User: My target is a DUF4440 domain-containing protein from Mammaliicoccus sciuri: MDASNRKDKSFILNLLDEDFKEIGKSGRMIYKRDIEEGTLHTFDYEISDFIVEKIQKGIVLTTYELINKTDHITTKRSTLWIRKQSEWKMRFHQGTTVKK

My starting binder is a nanobody, numbered sequentially along its chain: EVQLVESGGGLVQPGGSLRLSCAASGRTFSSKYMAWYRQAPGKGRELVAGINIFGSTYYADSVKGRFTISRDNAKNTLYLQMNSLRPEDTAVYYCAASNIGLGPGRGDYSDLADYWGQGTLVTVSS

This is the structural model for those sequences.
């Protein structure tokens, strides 16, 4: 993972649909251009309970638990994926903090 | 677009070892969930092993302890080390890449792969 950390912003942007949006922690909408213009920080993550649910052809929902090992915060994540031009792209993402 | 080319298949005796390689060309190998599938004659394609972008791995129960998946992001290459091979391991082995699958997951990822290799045949027979 360490050798790929310098490319983290590039690979994230490659996963995003042009109409990608995310609801941030404060409830604010975050769009693809906000990620393109902002600073992306790399953290040590652990992922568990990764589940793939096919909603229909070309539409998939994934859910998982993500632990940021730097600050020890756990979130549950959901991502909506759409199939475009032979590739899966993220259309929507939201994380919810897990309280102890 | 990503092209995947498998190599390293062949004929091997039971108990033997092989190392499969999957060379990837094109964009962002390091951003993909990578996996090995296999298909025996008359059977469906099954997930053998997978490795996510963080290096976490998954193995089918039938190969745990015998097979090891690894990736070299600098060389854009995925590996499968197969030890203690058995006749039931005989199959065409396929390399696959997916944008989906940030972690090792359960279930059939065959529909979710963005890219497939052409396959390499492994035959385990005396």
């Amino acid at each position: 993972m360490d050798a790929s950390n310098r490319k983290d912003k590039s690979f994230i942007l490659n996963l995003l649909d042009e109409d990608f949006k995310e609801i941030g922690k404060s409830g604010r909408m975050i769009y693809k251009r906000d990620i393109e213009e902002g600073t992306l920080h790399t953290f040590d993550y652990e992922i568990s309970d990764f589940i793939v649910e096919k909603i229909q052809k070309g539409i998939v929902l994934t859910t998982y638990e993500l632990i940021n090992k730097t600050d020890h915060i756990t979130t549950k994540r959901s991502t909506l994926w759409i199939r475009k031009q032979s590739e899966w792209k993220m259309r929507f993402h939201q994380g919810t903090t897990v309280k102890k | 677009e990503v092209q995947l080319v498998e190599s390293g298949g062949g004929l091997v005796q039971p108990g033997g070892s092989l190392r499969l390689s999957c060379a990837a060309s094109g964009r962002t190998f390091s951003s993909k969930y990578m996996a090995w599938y296999r298909q025996a004659p008359g059977k469906g394609r099954e997930l053998v092993a997978g490795i996510n972008i963080f290096g976490s791995t998954y193995y089918a129960d039938s190969v745990k302890g015998r097979f090891t998946i690894s990736r070299d992001n600098a060389k854009n290459t995925l590996y499968l080390q197969m030890n203690s091979l058995r006749p039931e391991d005989t199959a065409v082995y396929y390399c696959a890449a997916s944008n989906i699958g940030l972690g090792p997951g359960r279930g059939d990822y065959s529909d979710l792969a963005d890219y497939w290799g052409q396959g390499t045949l492994v035959t385990v027979s005396s």

Where does it sit?

Expert: CDR3 lies against the target's strands, around Val52, Lys54, Trp81, Glu87 and Trp88, while CDR1 and CDR2 reach Phe11 on a target helix. All structures and binding outcomes here are predictions, with no measurements behind them.

User: Weaker or stronger: the binder with leucine in place of Gly103?

Expert: Stronger, by prediction, so this mutant becomes the current lead. In CDR3, glycine grazes target Phe50, and leucine only brushes Phe50 and Val52. However, the pose shifts, bringing binder Leu102 and Pro104 against Phe50, so the benefit may be indirect.

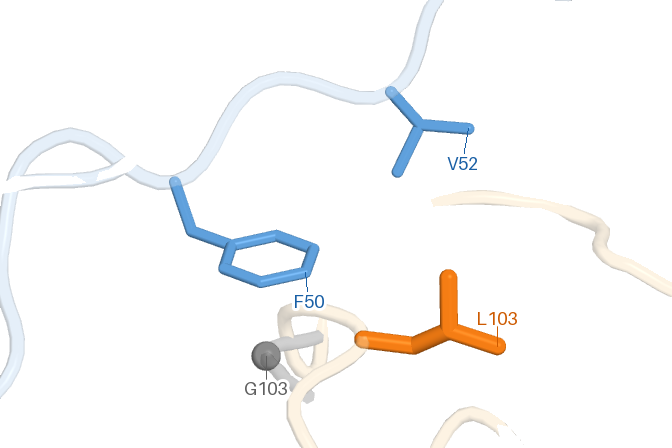
Leucine (orange) replaces Gly103 (gray) near target Phe50 and Val52 (blue), with the old binder overlaid on the new pose. Dashes in these pictures mark polar contacts in a single prediction; the discussion ignores those that don't recur across predictions.

User: True or false: with aspartate in place of Ser31, the binder holds less tightly than the current lead.

Expert: True, it is predicted to bind less tightly. Both CDR1 residues rest against target Phe11, whose nonpolar ring is probably a poor neighbor for a negative charge.

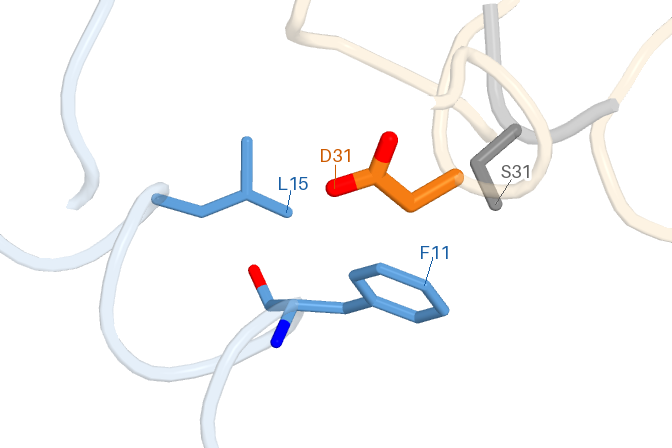
Aspartate replaces Ser31 near target Phe11 and Leu15.

User: If leucine in place of Arg27 were the only difference, would binding remain the same?

Expert: No, it is expected to decrease. This CDR1 arginine just skims target Ser10, and leucine finds no lasting partner. So faint a contact hardly explains the decline.

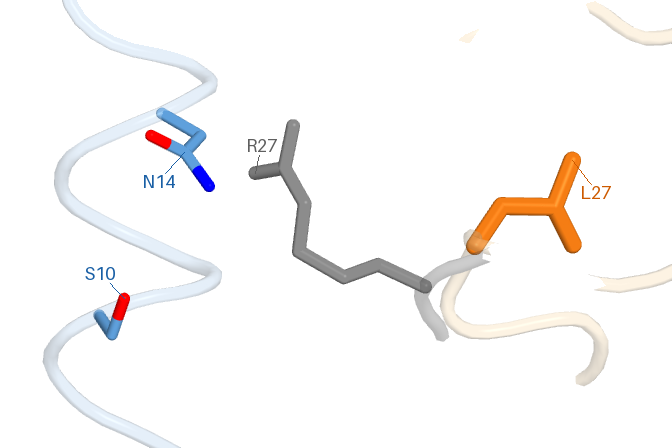
Leucine replaces Arg27 near target Ser10 and Asn14.

User: Is the interaction likely to be reinforced by glutamine in place of Asp111?

Expert: No, it is predicted to be severely undermined. The CDR3 aspartate lies against target Lys54 and forms a salt bridge with it. The mutant has no reliable pose, so whether the missing charge is responsible is unclear.

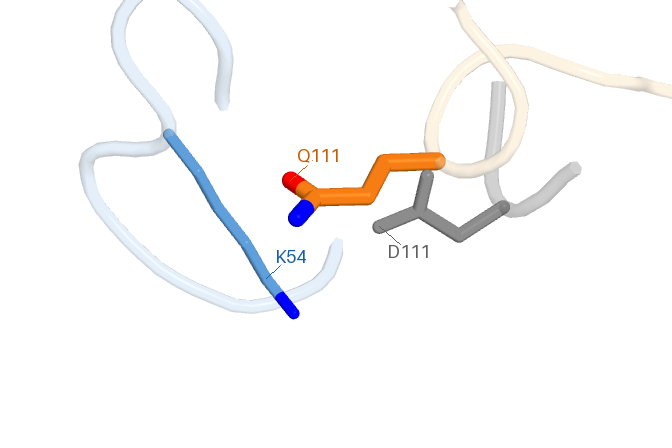
Glutamine replaces Asp111, shown with target Lys54.

User: Does glutamate in place of Asp114 raise, lower or preserve binding?

Expert: It raises predicted binding and joins the current lead. This CDR3 residue still touches target Glu87 and Trp88 and hydrogen-bonds to the Trp88 backbone. It now also meets target Ser86, while the backbone of binder Asp111 bonds to target Arg83. The extra reach may improve the fit.

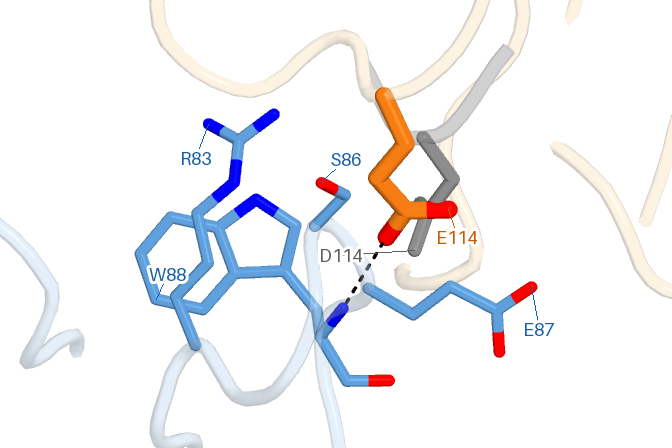
Glutamate replaces Asp114 near target Arg83, Ser86, Glu87 and Trp88.

User: Is methionine in place of Leu102 an upgrade?

Expert: No, more of a sidegrade in the predictions, so leucine stays. In CDR3 it touches target Ile47, Phe50 and Tyr64. Methionine, also hydrophobic, keeps both aromatic partners, which may suffice, although the binder's bond to target Arg83 goes.

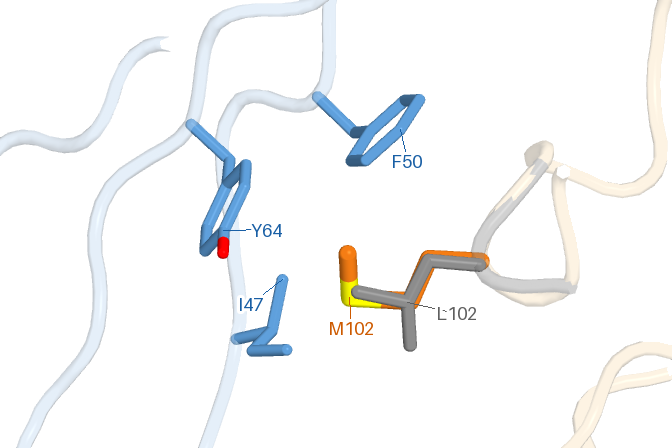
Methionine replaces Leu102 near target Ile47, Phe50 and Tyr64.

User: Weaker or stronger with threonine in place of Asn99?

Expert: Weaker, as modelled. The CDR3 asparagine sits against target Leu15 and Trp88 and hydrogen-bonds to the Trp88 backbone. Threonine touches target Trp81 instead; its shorter, branched side chain probably cannot make the amide's bond.

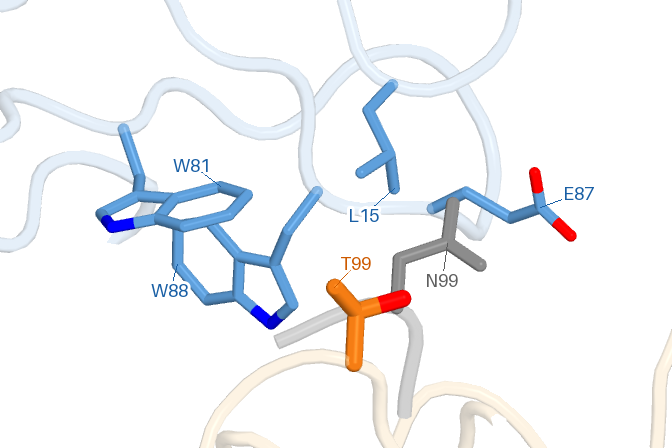
Threonine replaces Asn99 near target Leu15, Trp81, Glu87 and Trp88.

User: True or false: proline in place of Gly101, together with leucine in place of Tyr109, loosens binding.

Expert: False; computed binding is tighter, and both CDR3 substitutions enter the current lead. Proline meets target Phe50, where glycine had no stable contact, and may stiffen the loop. Leucine keeps tyrosine's contact with target Val52 and adds Lys54. Among other rearrangements, binder Lys32 gains a salt bridge to target Glu87. Neither substitution can be credited alone.

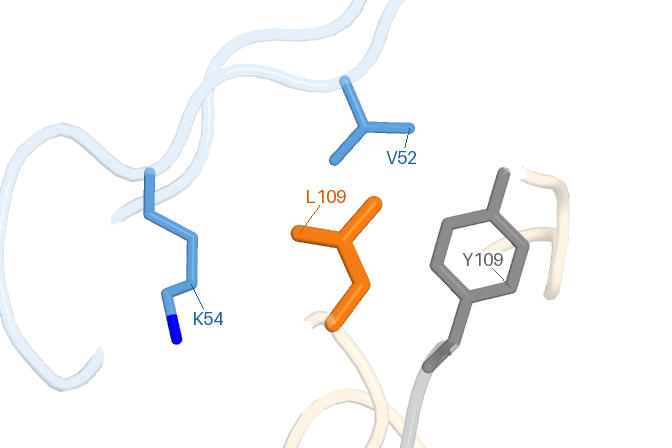
Leucine replaces Tyr109 near target Val52 and Lys54.

User: With only histidine in place of Lys32, would binding stay the same?

Expert: No, predicted binding decreases. CDR1 loses that salt bridge to target Glu87, and histidine makes no steady contact, plausibly because it is shorter and mostly uncharged.

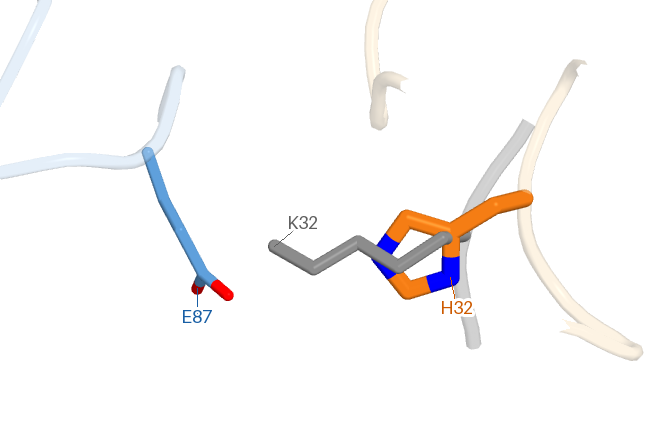
Histidine replaces Lys32 near target Glu87.

User: Is glutamine in place of Glu114 likely to reinforce the interaction?

Expert: No, it is expected to undermine it greatly. Glutamine keeps the contacts with target Glu87 and Trp88 and even removes a like charge beside Glu87. But binder Lys32, Asn99 and Tyr115 lose contacts with target Glu87, Trp88 and Ser86, respectively. The negative charge may help organize these neighbors.

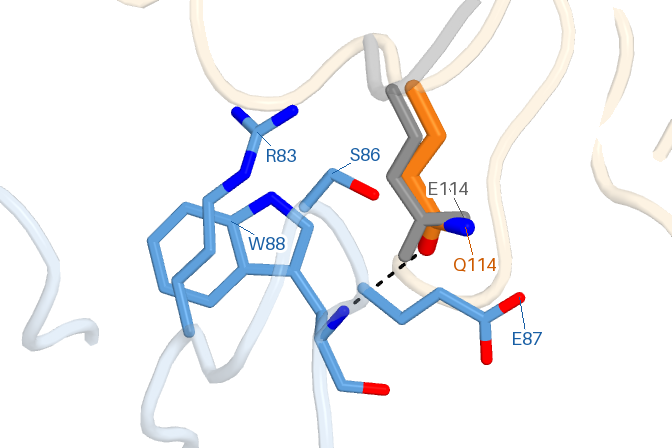
Glutamine replaces Glu114 near target Arg83, Ser86, Glu87 and Trp88.

User: Indicate whether glutamine in place of Gly105 raises, lowers or preserves binding.

Expert: It preserves predicted binding, so glycine stays. This CDR3 position goes from no stable contact to touching target Ile51 and hydrogen-bonding to the target's Val52 backbone. Binder Asn99 no longer nestles against target Trp88, perhaps offsetting the gains.

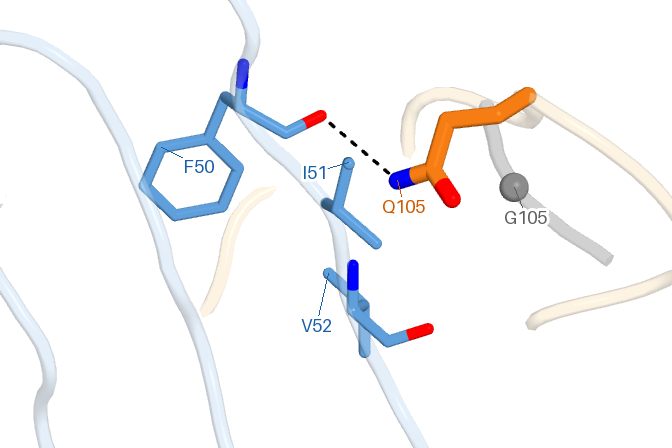
Glutamine replaces Gly105 near target Phe50, Ile51 and Val52.

User: Is valine in place of Pro101 an upgrade?

Expert: No, a predicted downgrade. Both touch target Phe50, but binder Tyr115 loses its hydrogen bond to target Ser86. Proline's ring may hold a loop shape that valine cannot.

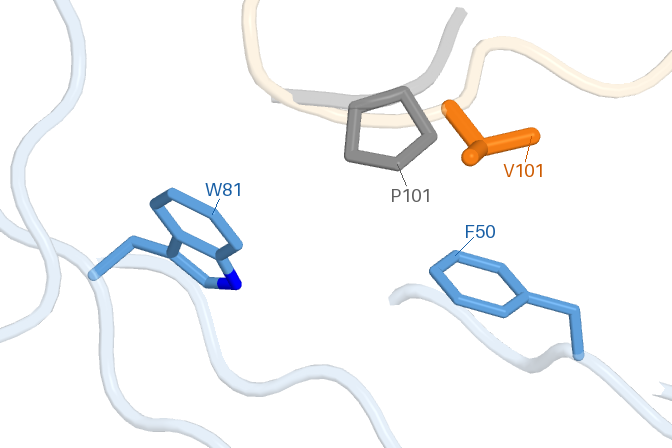
Valine replaces Pro101 near target Phe50 and Trp81.

User: Weaker or stronger: the mutant with arginine in place of Tyr115?

Expert: Neither, by prediction, so tyrosine remains. It hydrogen-bonds from CDR3 to target Ser86 and Glu87. Arginine keeps only the Ser86 bond and approaches the like charge of target Arg83. New contacts elsewhere, including a bond from binder Asn99 to target Glu87, may compensate.

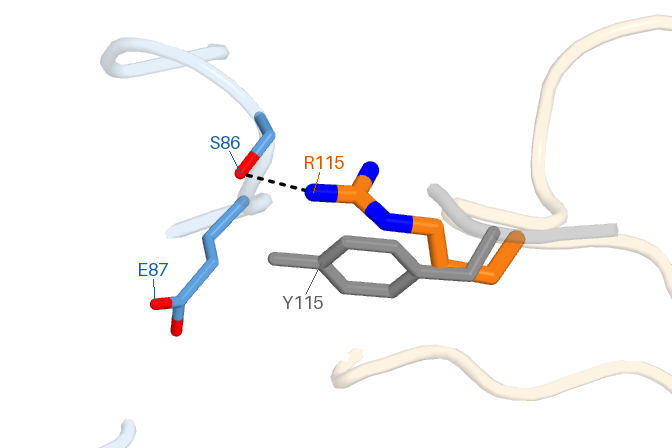
Arginine replaces Tyr115 near target Ser86 and Glu87.

User: True or false: tryptophan in place of Phe54 weakens binding.

Expert: False; modelled binding is roughly equal, and the current lead stands. This CDR2 phenylalanine has no persistent contact in that design, and tryptophan merely grazes target Asp8, so the larger ring seems to add little.

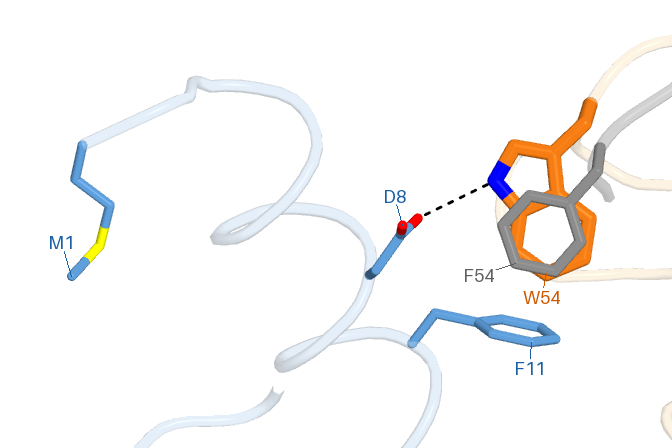
Tryptophan replaces Phe54 near target Met1, Asp8 and Phe11.

User: If tryptophan in place of Ile100 were the sole change, would binding hold steady?

Expert: No, it is predicted to fall sharply. The CDR3 isoleucine fits among target Val60, Thr62, Trp81 and Trp88. Tryptophan may be too bulky for this largely hydrophobic spot, though the mutant gives no trustworthy pose to confirm that.

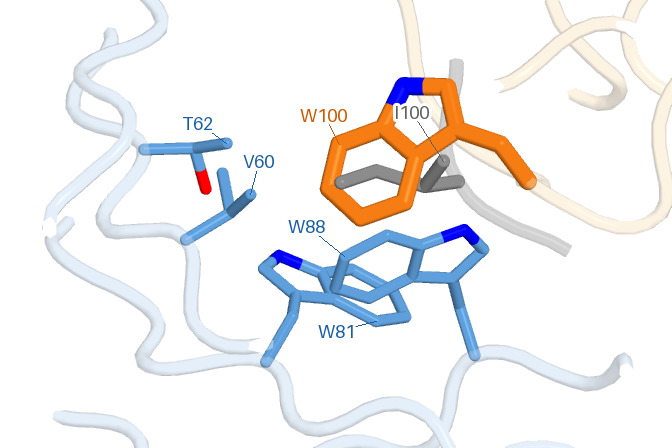
Tryptophan replaces Ile100, shown with target Val60, Thr62, Trp81 and Trp88.

User: Is asparagine in place of Arg27 likely to reinforce the interaction?

Expert: No, it is expected to leave it as is, so arginine stays. Neither residue holds a target contact in this setting.

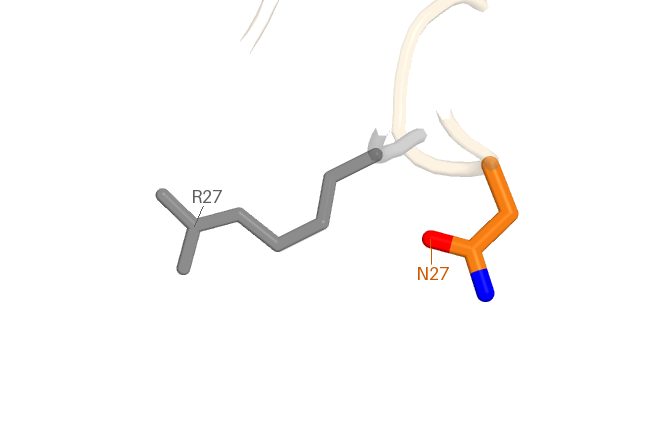
Asparagine replaces Arg27, with the old binder overlaid on the new pose and no target residue close enough to draw.

User: Does glycine in place of Asp111 raise, lower or preserve binding?

Expert: It raises computed binding and is carried forward. The position gives up its salt bridge with target Lys54 but keeps its backbone bond to target Arg83. Some other CDR3 contacts go, while in CDR2, Asn52 gains hydrogen bonds to target Asp44 and Tyr45, and binder Phe54 meets target Thr42. Glutamine also removes the charge yet fares far worse, so glycine's small size or flexibility may be what lets the binder resettle.

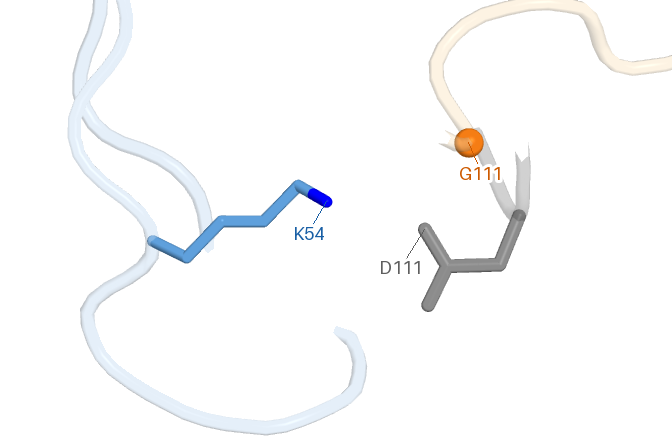
Glycine replaces Asp111 near target Lys54.

User: Which design comes out best overall?

Expert: The one carrying Pro101, Leu103, Leu109, Gly111 and Glu114, all in CDR3, which is predicted to bind far better than the start: EVQLVESGGGLVQPGGSLRLSCAASGRTFSSKYMAWYRQAPGKGRELVAGINIFGSTYYADSVKGRFTISRDNAKNTLYLQMNSLRPEDTAVYYCAASNIPLLPGRGDLSGLAEYWGQGTLVTVSS

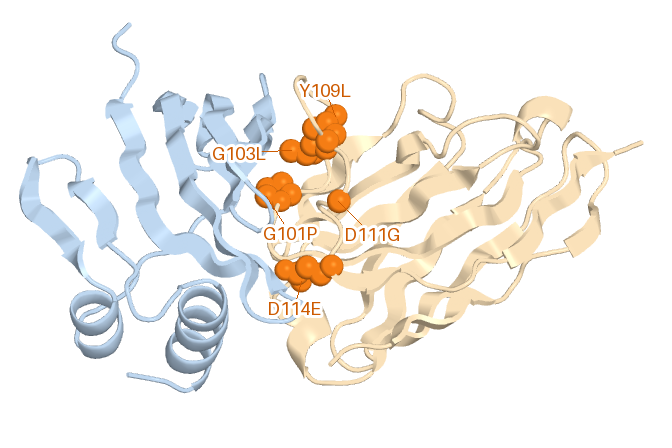
The final complex shows the target in pale blue and the binder in pale orange, with side chains that differ from the start as orange spheres.

User: What does this target want from a binder?

Expert: The predictions favor moderately sized hydrophobic residues in CDR3: Ile100 against target Trp81 and Trp88, Pro101 and Leu103 against target Ile47 and Phe50, and Leu109 against target Phe50 and Val52. Backbone hydrogen bonds from binder Arg106 and Asp108 also pair the loop with the target around Val52.

Near target Glu87 and Trp88, they favor a polar network on the binder: an amide at 99, a long acidic side chain at 114 and lysine at 32. Glycine is preferred at binder position 111, with CDR2 settling along target Thr42 to Tyr45.

On the binder, they disfavor great bulk at 100, glutamine at 111 or 114, threonine at 99, valine at 101, histidine at 32, leucine at 27 and an acid at 31 beside target Phe11. Added contacts alone do not guarantee stronger predicted binding.